Side-chain changes in a minibinder against a Moraxella cuniculi DUF2218 protein

The site on this DUF2218 domain-containing protein from Moraxella cuniculi mixes charge and grease: arginines, lysines and histidines lie among aromatic and aliphatic side chains, on helices and adjoining loops. A binder must cover nonpolar surface without stripping water from charged groups and leaving them unpaired. All structures and binding effects here are computed, not measured, and may be mistaken.

Target sequence: MSQAVITTTDGLRIAKRLTNHWQHKFQISSLGDTGFVVHFPSAEVVLLPSADALQVEIRPVEGGSEPMDLAKLQSVVASHIDRMAGEVFDYQWHDA

Starting binder, 64 residues: SMTDEEKFVKYFEYMKRLFEKQGVKMSDEFIRAIVREMVERGFSEEQILEAIDKLLSFMLGDPY

Here is the predicted structure of the unmutated complex.
């Protein structure tokens, strides 16, 4: 699992824009009232907005047929968050 | 509300940093021309971000 926390007051708006973008390509699940899970073939991307942050997690899919390319997924997720926000964030990924 | 000059500065810096971070080479002159055109044509913030996003998506060519 890998995660990052981005400081922003627009976390929910960013998460909703991300899910709107990805809903035509991937399945989206709700997580509580404000969170989302985006189901990529090799990983789940969890979006957890709060009042002053957006927490992002990249979780491998158990029993997946392809190995997860974590560096690629981190790049994809970061670029799409920046694009939905209209702001370039600094991502400090913490791998577990 | 932002003036046209403030919009130009904001979106020039944004596009430059975004494309550099993604490894997409694009000259400052080209970025200025694109952003200036959008601001001069009165694009909203949403329209500017959408245009930049579509260009980046095209240049990256990935399925995400």
């Amino acid at each position: 699992m890998s995660q990052a926390v981005i400081t922003t007051t627009d976390g929910l708006r960013i998460a909703k824009r991300l899910t709107n973008h990805w809903q035509h390509k991937f399945q989206i699940s709700s997580l509580g009232d404000t969170g989302f899970v985006v189901h990529f073939p090799s990983a789940e991307v969890v979006l957890l907005p709060s009042a002053d942050a957006l927490q992002v997690e990249i979780r491998p899919v158990e029993g997946g047929s392809e190995p997860m390319d974590l560096a690629k997924l981190q790049s994809v997720v970061a670029s799409h968050i920046d694009r939905m926000a209209g702001e370039v964030f600094d991502y400090q990924w913490h791998d577990a | 509300s932002m003036t046209d000059e403030e919009k130009f500065v904001k979106y020039f810096e944004y596009m430059k940093r975004l494309f550099e971070k993604q490894g997409v080479k694009m000259s400052d002159e080209f970025i200025r021309a694109i952003v200036r055109e959008m601001v001069e044509r009165g694009f909203s913030e949403e329209q500017i971000l959408e245009a930049i996003d579509k260009l980046l998506s095209f240049m990256l060519g990935d399925p995400y």

The starting binder meets the target with its first and third helices and its C-terminal tail. Each round mutates the best design so far, called the parent. Residues belong to the binder unless marked as the target's.

Round 1. Lys25→Pro + Glu46→Asp + Glu50→Asp changes one loop residue and two in helix 3, none in steady contact with the target. After these mutations, the predicted affinity is higher, and the variant becomes the parent. The new residues make no steady contact either, so the contacts leave the gain unexplained.

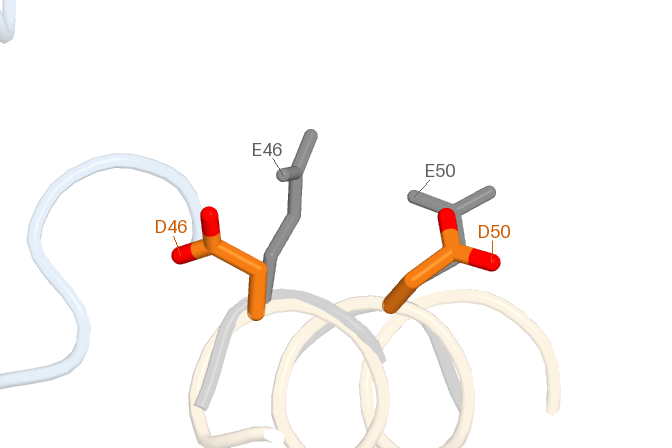
Glu46→Asp and Glu50→Asp, with old side chains gray and new ones orange; target residues, blue in the close-ups, are too distant to appear here. Only one of the repeated predictions is pictured each time, with dashes for its possible hydrogen bonds; the text counts only contacts that most of the models share.

Round 2. Tyr14→His + Leu56→Asp replaces a helix 1 ring lying against target Gly86, Glu87 and Val88, and a helix 3 leucine resting on target Arg83. The predicted effect on binding is strongly unfavorable, and the parent is kept. No reliable complex emerges. Both mutations put polar groups at packing positions, where shedding water may be costly, but their effects cannot be separated.

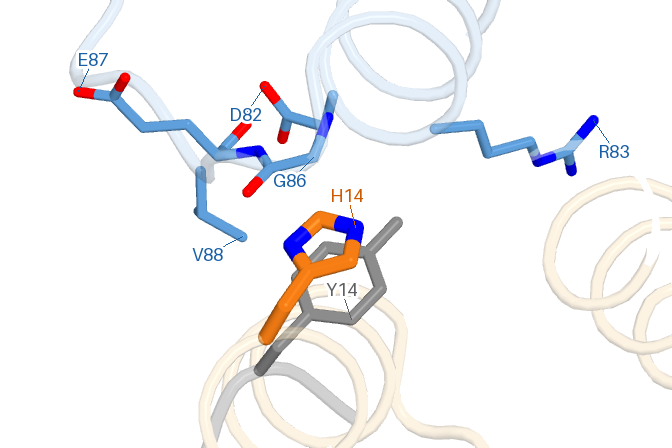
Tyr14→His beside target Arg83, Gly86, Glu87 and Val88.

Round 3. Asp4→Pro + Tyr14→Ile + Pro63→Asn alters a noncontacting helix 1 residue, the tyrosine on the target's Gly86 loop, and a tail proline that grazes target Lys25. Modelled binding stays about level, and the parent stands. Ile14 touches only target Gly86, and Asn63 forms a backbone hydrogen bond with target Lys25. Elsewhere, Leu18 meets target Asp82, Asp50 pairs with target Arg17, and Asp53 hydrogen-bonds to target His21. These additions may offset the ring's lost packing.

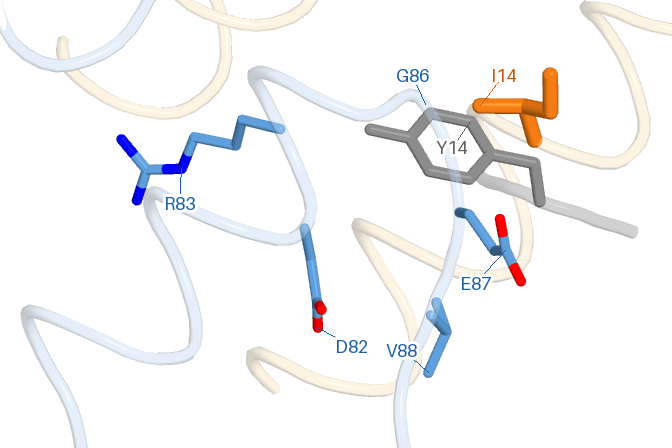
Tyr14→Ile near target Asp82, Gly86, Glu87 and Val88.

Round 4. Tyr14→Ile + Gln22→Glu changes the same tyrosine and a helix 1 glutamine that brushes target Ser79. The predicted affinity is higher, and both mutations are carried forward. Glu22 hydrogen-bonds to target Ser79 and forms a salt bridge with target Arg83. Ile14, Leu18, Asp50 and Asp53 behave as in round 3, while Lys21 loses its hydrogen bond to the backbone of target Phe89. Since Ile14 also appeared in that level round, the new charge pair is the likelier source of the gain.

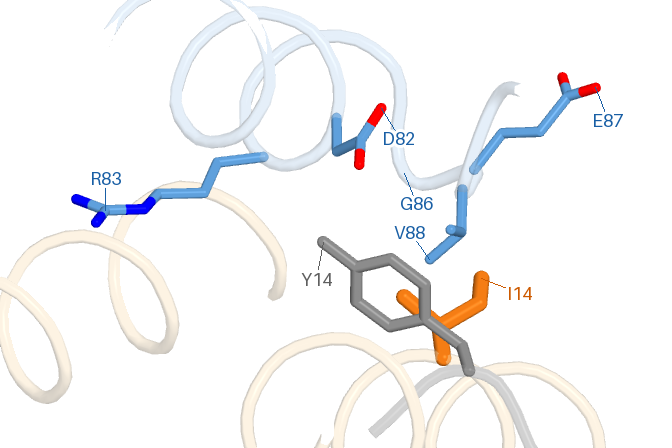
Tyr14→Ile with target Asp82, Arg83 and Gly86 to Val88.

Round 5. Pro63→Asn + Tyr64→Ile alters the end of the tail. The proline skims target Lys25 and Phe26; the tyrosine packs against target Phe26, Phe40, Leu73 and Val76, with backbone hydrogen bonds to target Lys25 and His80. The computed effect on binding is essentially null, and neither mutation is kept. Ile64 retains target Phe26 and Val76 and makes backbone bonds with target His21 and His80. Asn63 engages target Lys25, while Asp62 loses its salt bridge to target Lys72. A smaller hydrophobe apparently serves in this nonpolar patch.

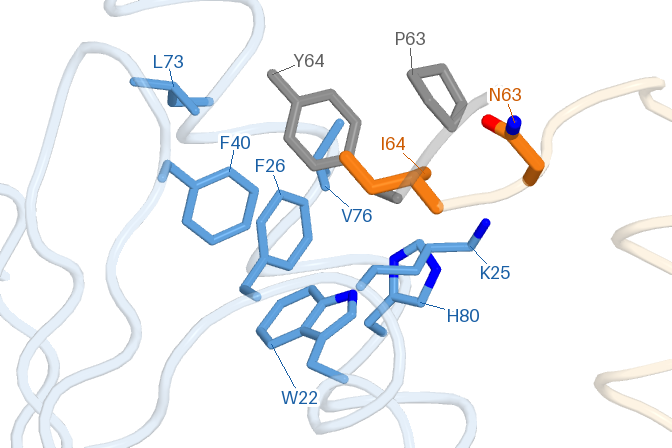
Tyr64→Ile and Pro63→Asn among target Lys25, Phe26, Phe40, Val76 and His80.

Round 6. Glu6→Gln + Ser57→Ala + Tyr64→Ile changes a noncontacting helix 1 glutamate, a helix 3 serine hydrogen-bonded to target Arg83, and the tyrosine in the nonpolar patch. Predicted binding drops steeply, so the parent remains. The binder has no dependable placement. Because Ile64 was tolerated in round 5, suspicion falls on the lost serine hydroxyl, although Gln6 is not cleared.

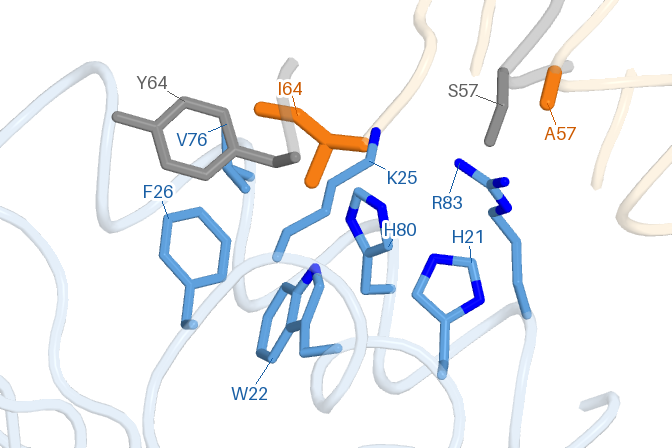
Tyr64→Ile and Ser57→Ala near target Phe26, Val76, His80 and Arg83.

Round 7. Asp62→Glu + Pro63→Asn lengthens a tail acid paired with target Lys72 and replaces the proline lightly touching target Lys25 and Phe26. The modelled affinity is higher, making this the new parent. Glu62 switches partners, forming a hydrogen bond with target His80 and a salt bridge with target Arg83; Asn63 makes its backbone bond with target Lys25. Asn63 featured in two level rounds, so the glutamate's extra reach is the more plausible cause.

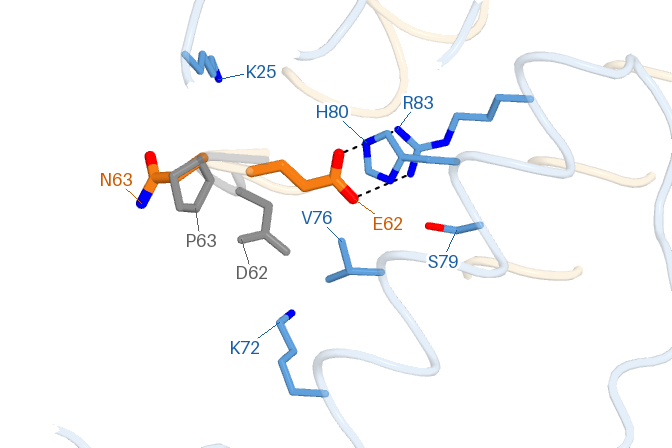
Asp62→Glu and Pro63→Asn with target Lys25, Lys72, His80 and Arg83.

Round 8. Glu22→Tyr + Leu49→Asn replaces the acid bonded to target Ser79 and Arg83, and a helix 3 leucine lying on target Gly86. The predicted effect is severely unfavorable, and both are discarded. The model yields no trustworthy arrangement. Tyrosine cannot supply the charge, and asparagine is a poor nonpolar cover for glycine; either could be responsible.

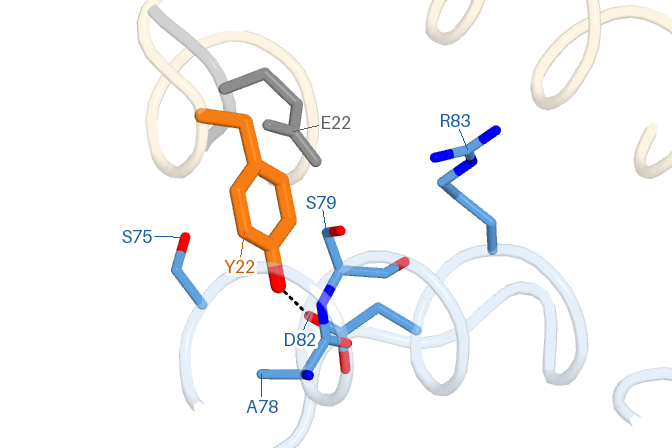
Glu22→Tyr facing target Ser79, Asp82 and Arg83.

Round 9. Asp53→His + Leu56→Arg + Tyr64→Leu alters helix 3 and the tail. Asp53 pairs with target Arg83, packs against it and target Met84, and hydrogen-bonds to target His21. Leu56 rests on that arginine, and Tyr64 on target Phe26, Phe40 and Val76. Computed binding falls sharply, and the parent is retained. The binding geometry becomes uncertain. Removing an acid and adding a cation beside target Arg83 probably creates repulsion, though the tail change may contribute.

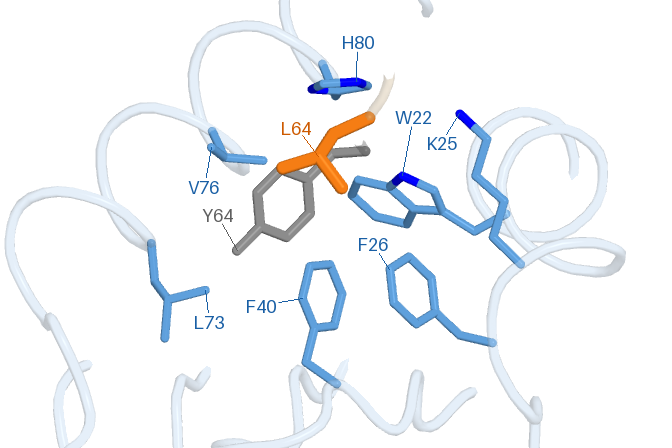
Tyr64→Leu among target Trp22, Phe26, Phe40 and Val76.

Round 10. Lys21→Arg + Asp46→Glu changes a helix 1 lysine paired with target Asp82, and an aspartate that by now pairs with target Arg13 and meets target Arg17 through packing and a backbone hydrogen bond. The predicted affinity is lower, so the parent stays. Arg21 preserves the salt bridge, but Glu46 only grazes target Arg17, and Asp50 loses its pairing with that residue. The longer acid seems to fit this spot less well, despite its identical charge.

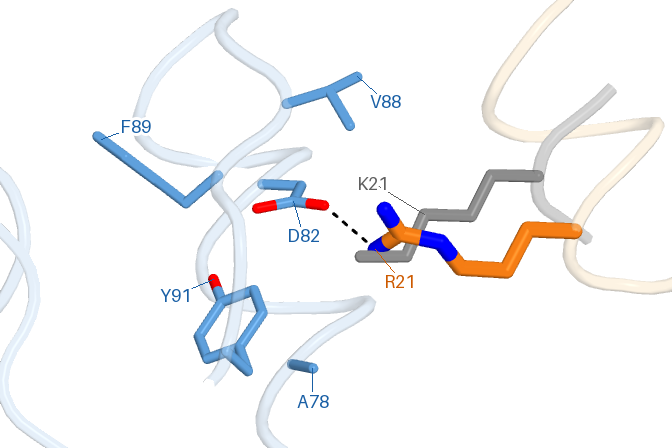
Lys21→Arg near target Asp82, Val88 and Phe89.

Round 11. Ile34→Thr + Asp50→Glu changes a helix 2 residue with no steady target contact and the aspartate paired with target Arg17. The expected effect on binding is favorable, and the variant becomes the parent. Thr34 makes no steady contact, and Glu50 merely brushes target His21 and Met84. Asp46 loses its pairing with target Arg13 and its packing and backbone bond with target Arg17. The contacts do not account for the improvement.

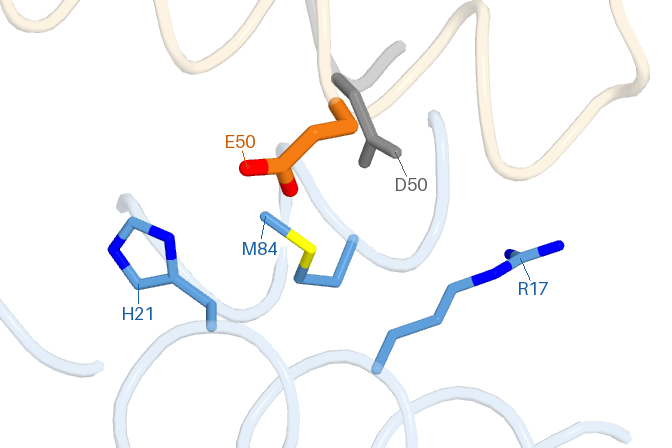
Asp50→Glu beside target Arg17, His21 and Met84.

Round 12. Arg36→Gln + Tyr64→Ile replaces a noncontacting helix 2 arginine and the terminal tyrosine, which packs against target Phe26, Phe40 and Val76 and makes backbone bonds with target His21, Lys25 and His80. Predicted binding holds roughly level, and the parent is unchanged. Gln36 remains uninvolved, and Ile64 keeps all these contacts except the bond to target Lys25. The patch again seems to accept a hydrophobe without a ring.

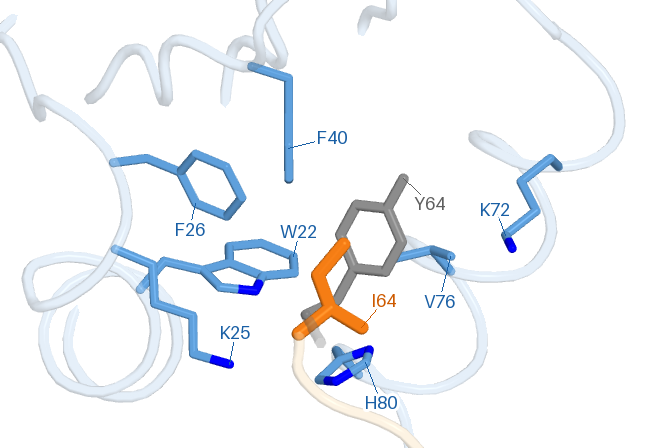
Tyr64→Ile with target Lys25, Phe26, Phe40, Val76 and His80.

Round 13. Asp46→Glu + Glu62→Ser changes acids that form salt bridges with target Arg17 and Arg83, respectively. The computed affinity is much lower, and neither mutation is kept. Glu46 again scarcely reaches target Arg17, Ser62 has no steady contact, and Tyr64 loses its backbone bond with target His21. Giving up charge pairs at both ends of helix 3 plausibly explains the size of the loss.

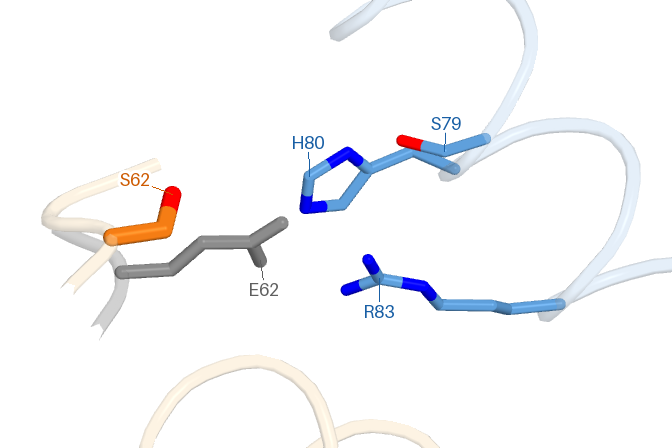
Glu62→Ser near target Ser79, His80 and Arg83.

Round 14. Leu56→Ala + Glu62→Gln alters the leucine packed against target Arg83 and the tail glutamate paired with it. The modelled effect is unfavorable, so the parent stands. Ala56 hardly touches the arginine, and Gln62 offers it only a neutral hydrogen bond. Lys21 regains its bond to the backbone of target Phe89 and Glu22 packs against target Ser79, but these apparently fail to repay the lost cover and charge.

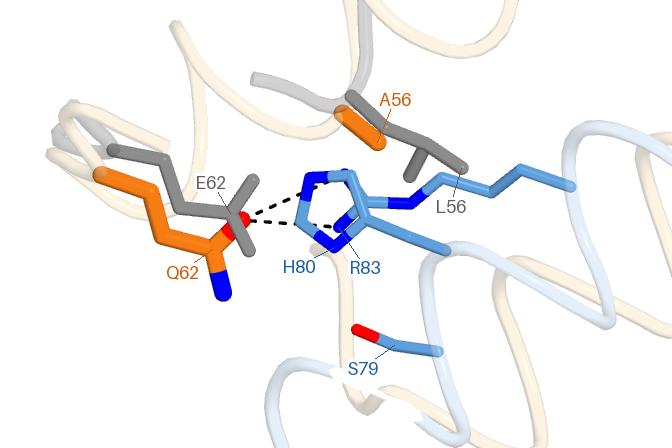
Glu62→Gln and Leu56→Ala around target Ser79, His80 and Arg83.

Round 15. Met26→Ile + Glu37→Asp changes a loop residue and a helix 2 residue, neither in steady contact with the target. Predicted binding stays about level, and the parent is kept. The replacements also stay clear of the target, consistent with conservative changes outside the interface.

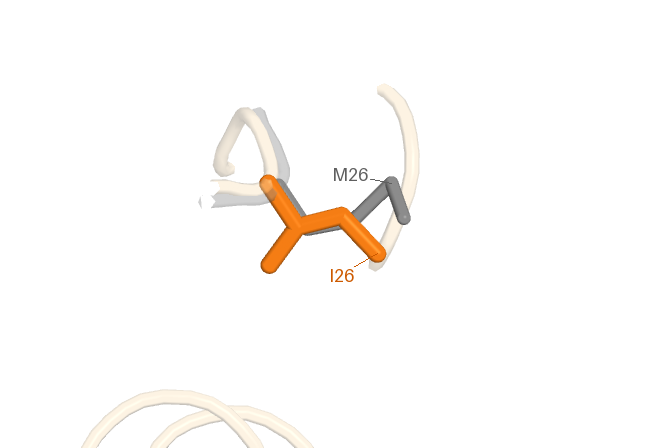
Met26→Ile, with no target residue near enough to be drawn.

Round 16. Glu50→Asp + Met59→Ala shortens the acid that brushes target His21 and Met84, and a noncontacting helix 3 methionine. The predicted affinity is about the same, and neither is adopted. Ala59 makes no steady contact, Asp50 pairs with target Arg17 again, and Asp46 recovers the contacts lost in round 11. The added contacts bring no evident benefit, suggesting that either acid serves at position 50.

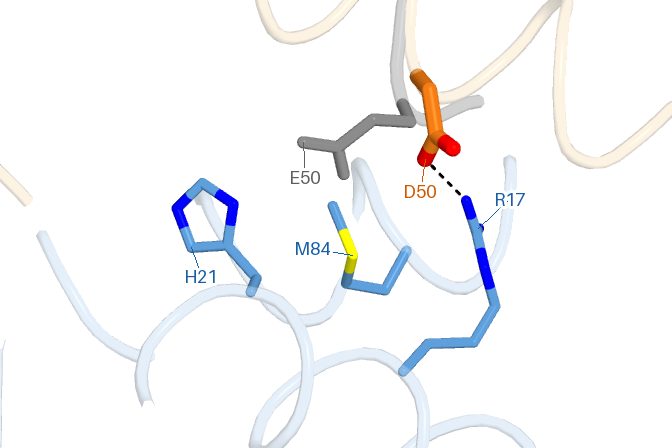
Glu50→Asp with target Arg17, His21 and Met84.

Round 17. Glu22→Leu + Glu45→Tyr + Tyr64→Phe replaces a helix 1 acid paired with target Arg83, a helix 3 acid paired with target Arg17, and the tyrosine in the nonpolar patch. The computed effect is strongly unfavorable, and the parent remains. No convincing complex is obtained. Loss of the salt bridges is a likelier cause than loss of the tyrosine hydroxyl, which the tolerated Ile64 also lacks.

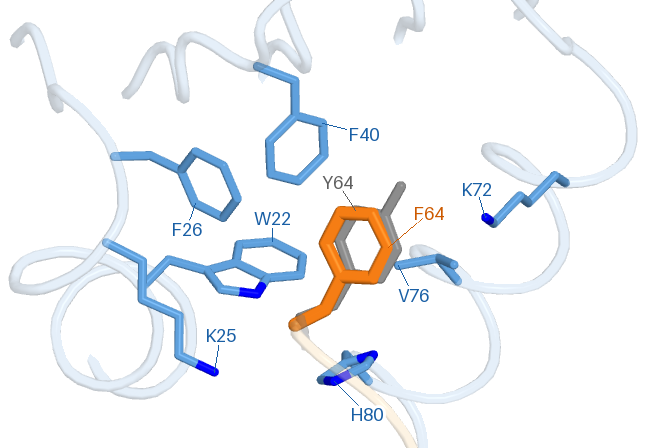
Tyr64→Phe among target Trp22, Phe26, Phe40 and Val76.

The best design is that of round 11, with a confidently modelled interface and far better predicted binding than the start. It carries Tyr14→Ile + Gln22→Glu + Lys25→Pro + Ile34→Thr + Glu46→Asp + Asp62→Glu + Pro63→Asn; position 50 has returned to glutamate.

Final binder: SMTDEEKFVKYFEIMKRLFEKEGVPMSDEFIRATVREMVERGFSEDQILEAIDKLLSFMLGENY

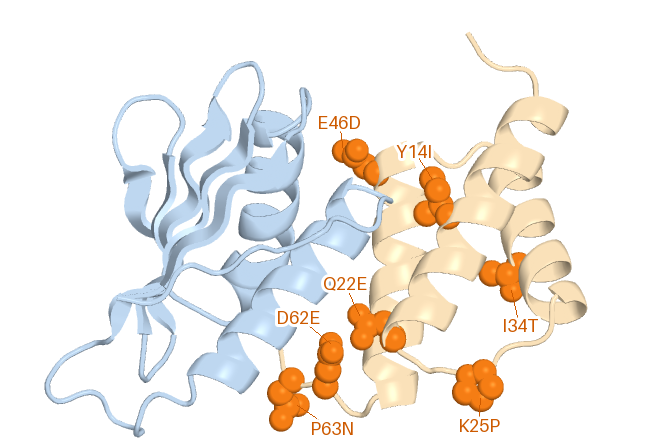
The final complex, with the target pale blue, the binder pale orange and side chains that differ from the start as orange spheres.

The predictions favor a binder that surrounds target Arg83, with acids at 22, 53 and 62, a serine hydroxyl at 57, and leucines at 18 and 56 against its side chain. Length appears to matter as well as charge: glutamate at 62 reaches target Arg83, while aspartate at 46, alongside Glu45, suits target Arg17. Lys21 pairs with target Asp82. Ile14 and Leu49 give nonpolar cover to target Gly86, and tyrosine or isoleucine at 64 occupies the patch of target Phe26, Phe40 and Val76 while its backbone makes hydrogen bonds. The predictions disfavor neutralizing the acids that face the arginines, placing a cation beside target Arg83, and making the packing leucines small or polar. Because every round combines mutations, each single-position preference remains an inference.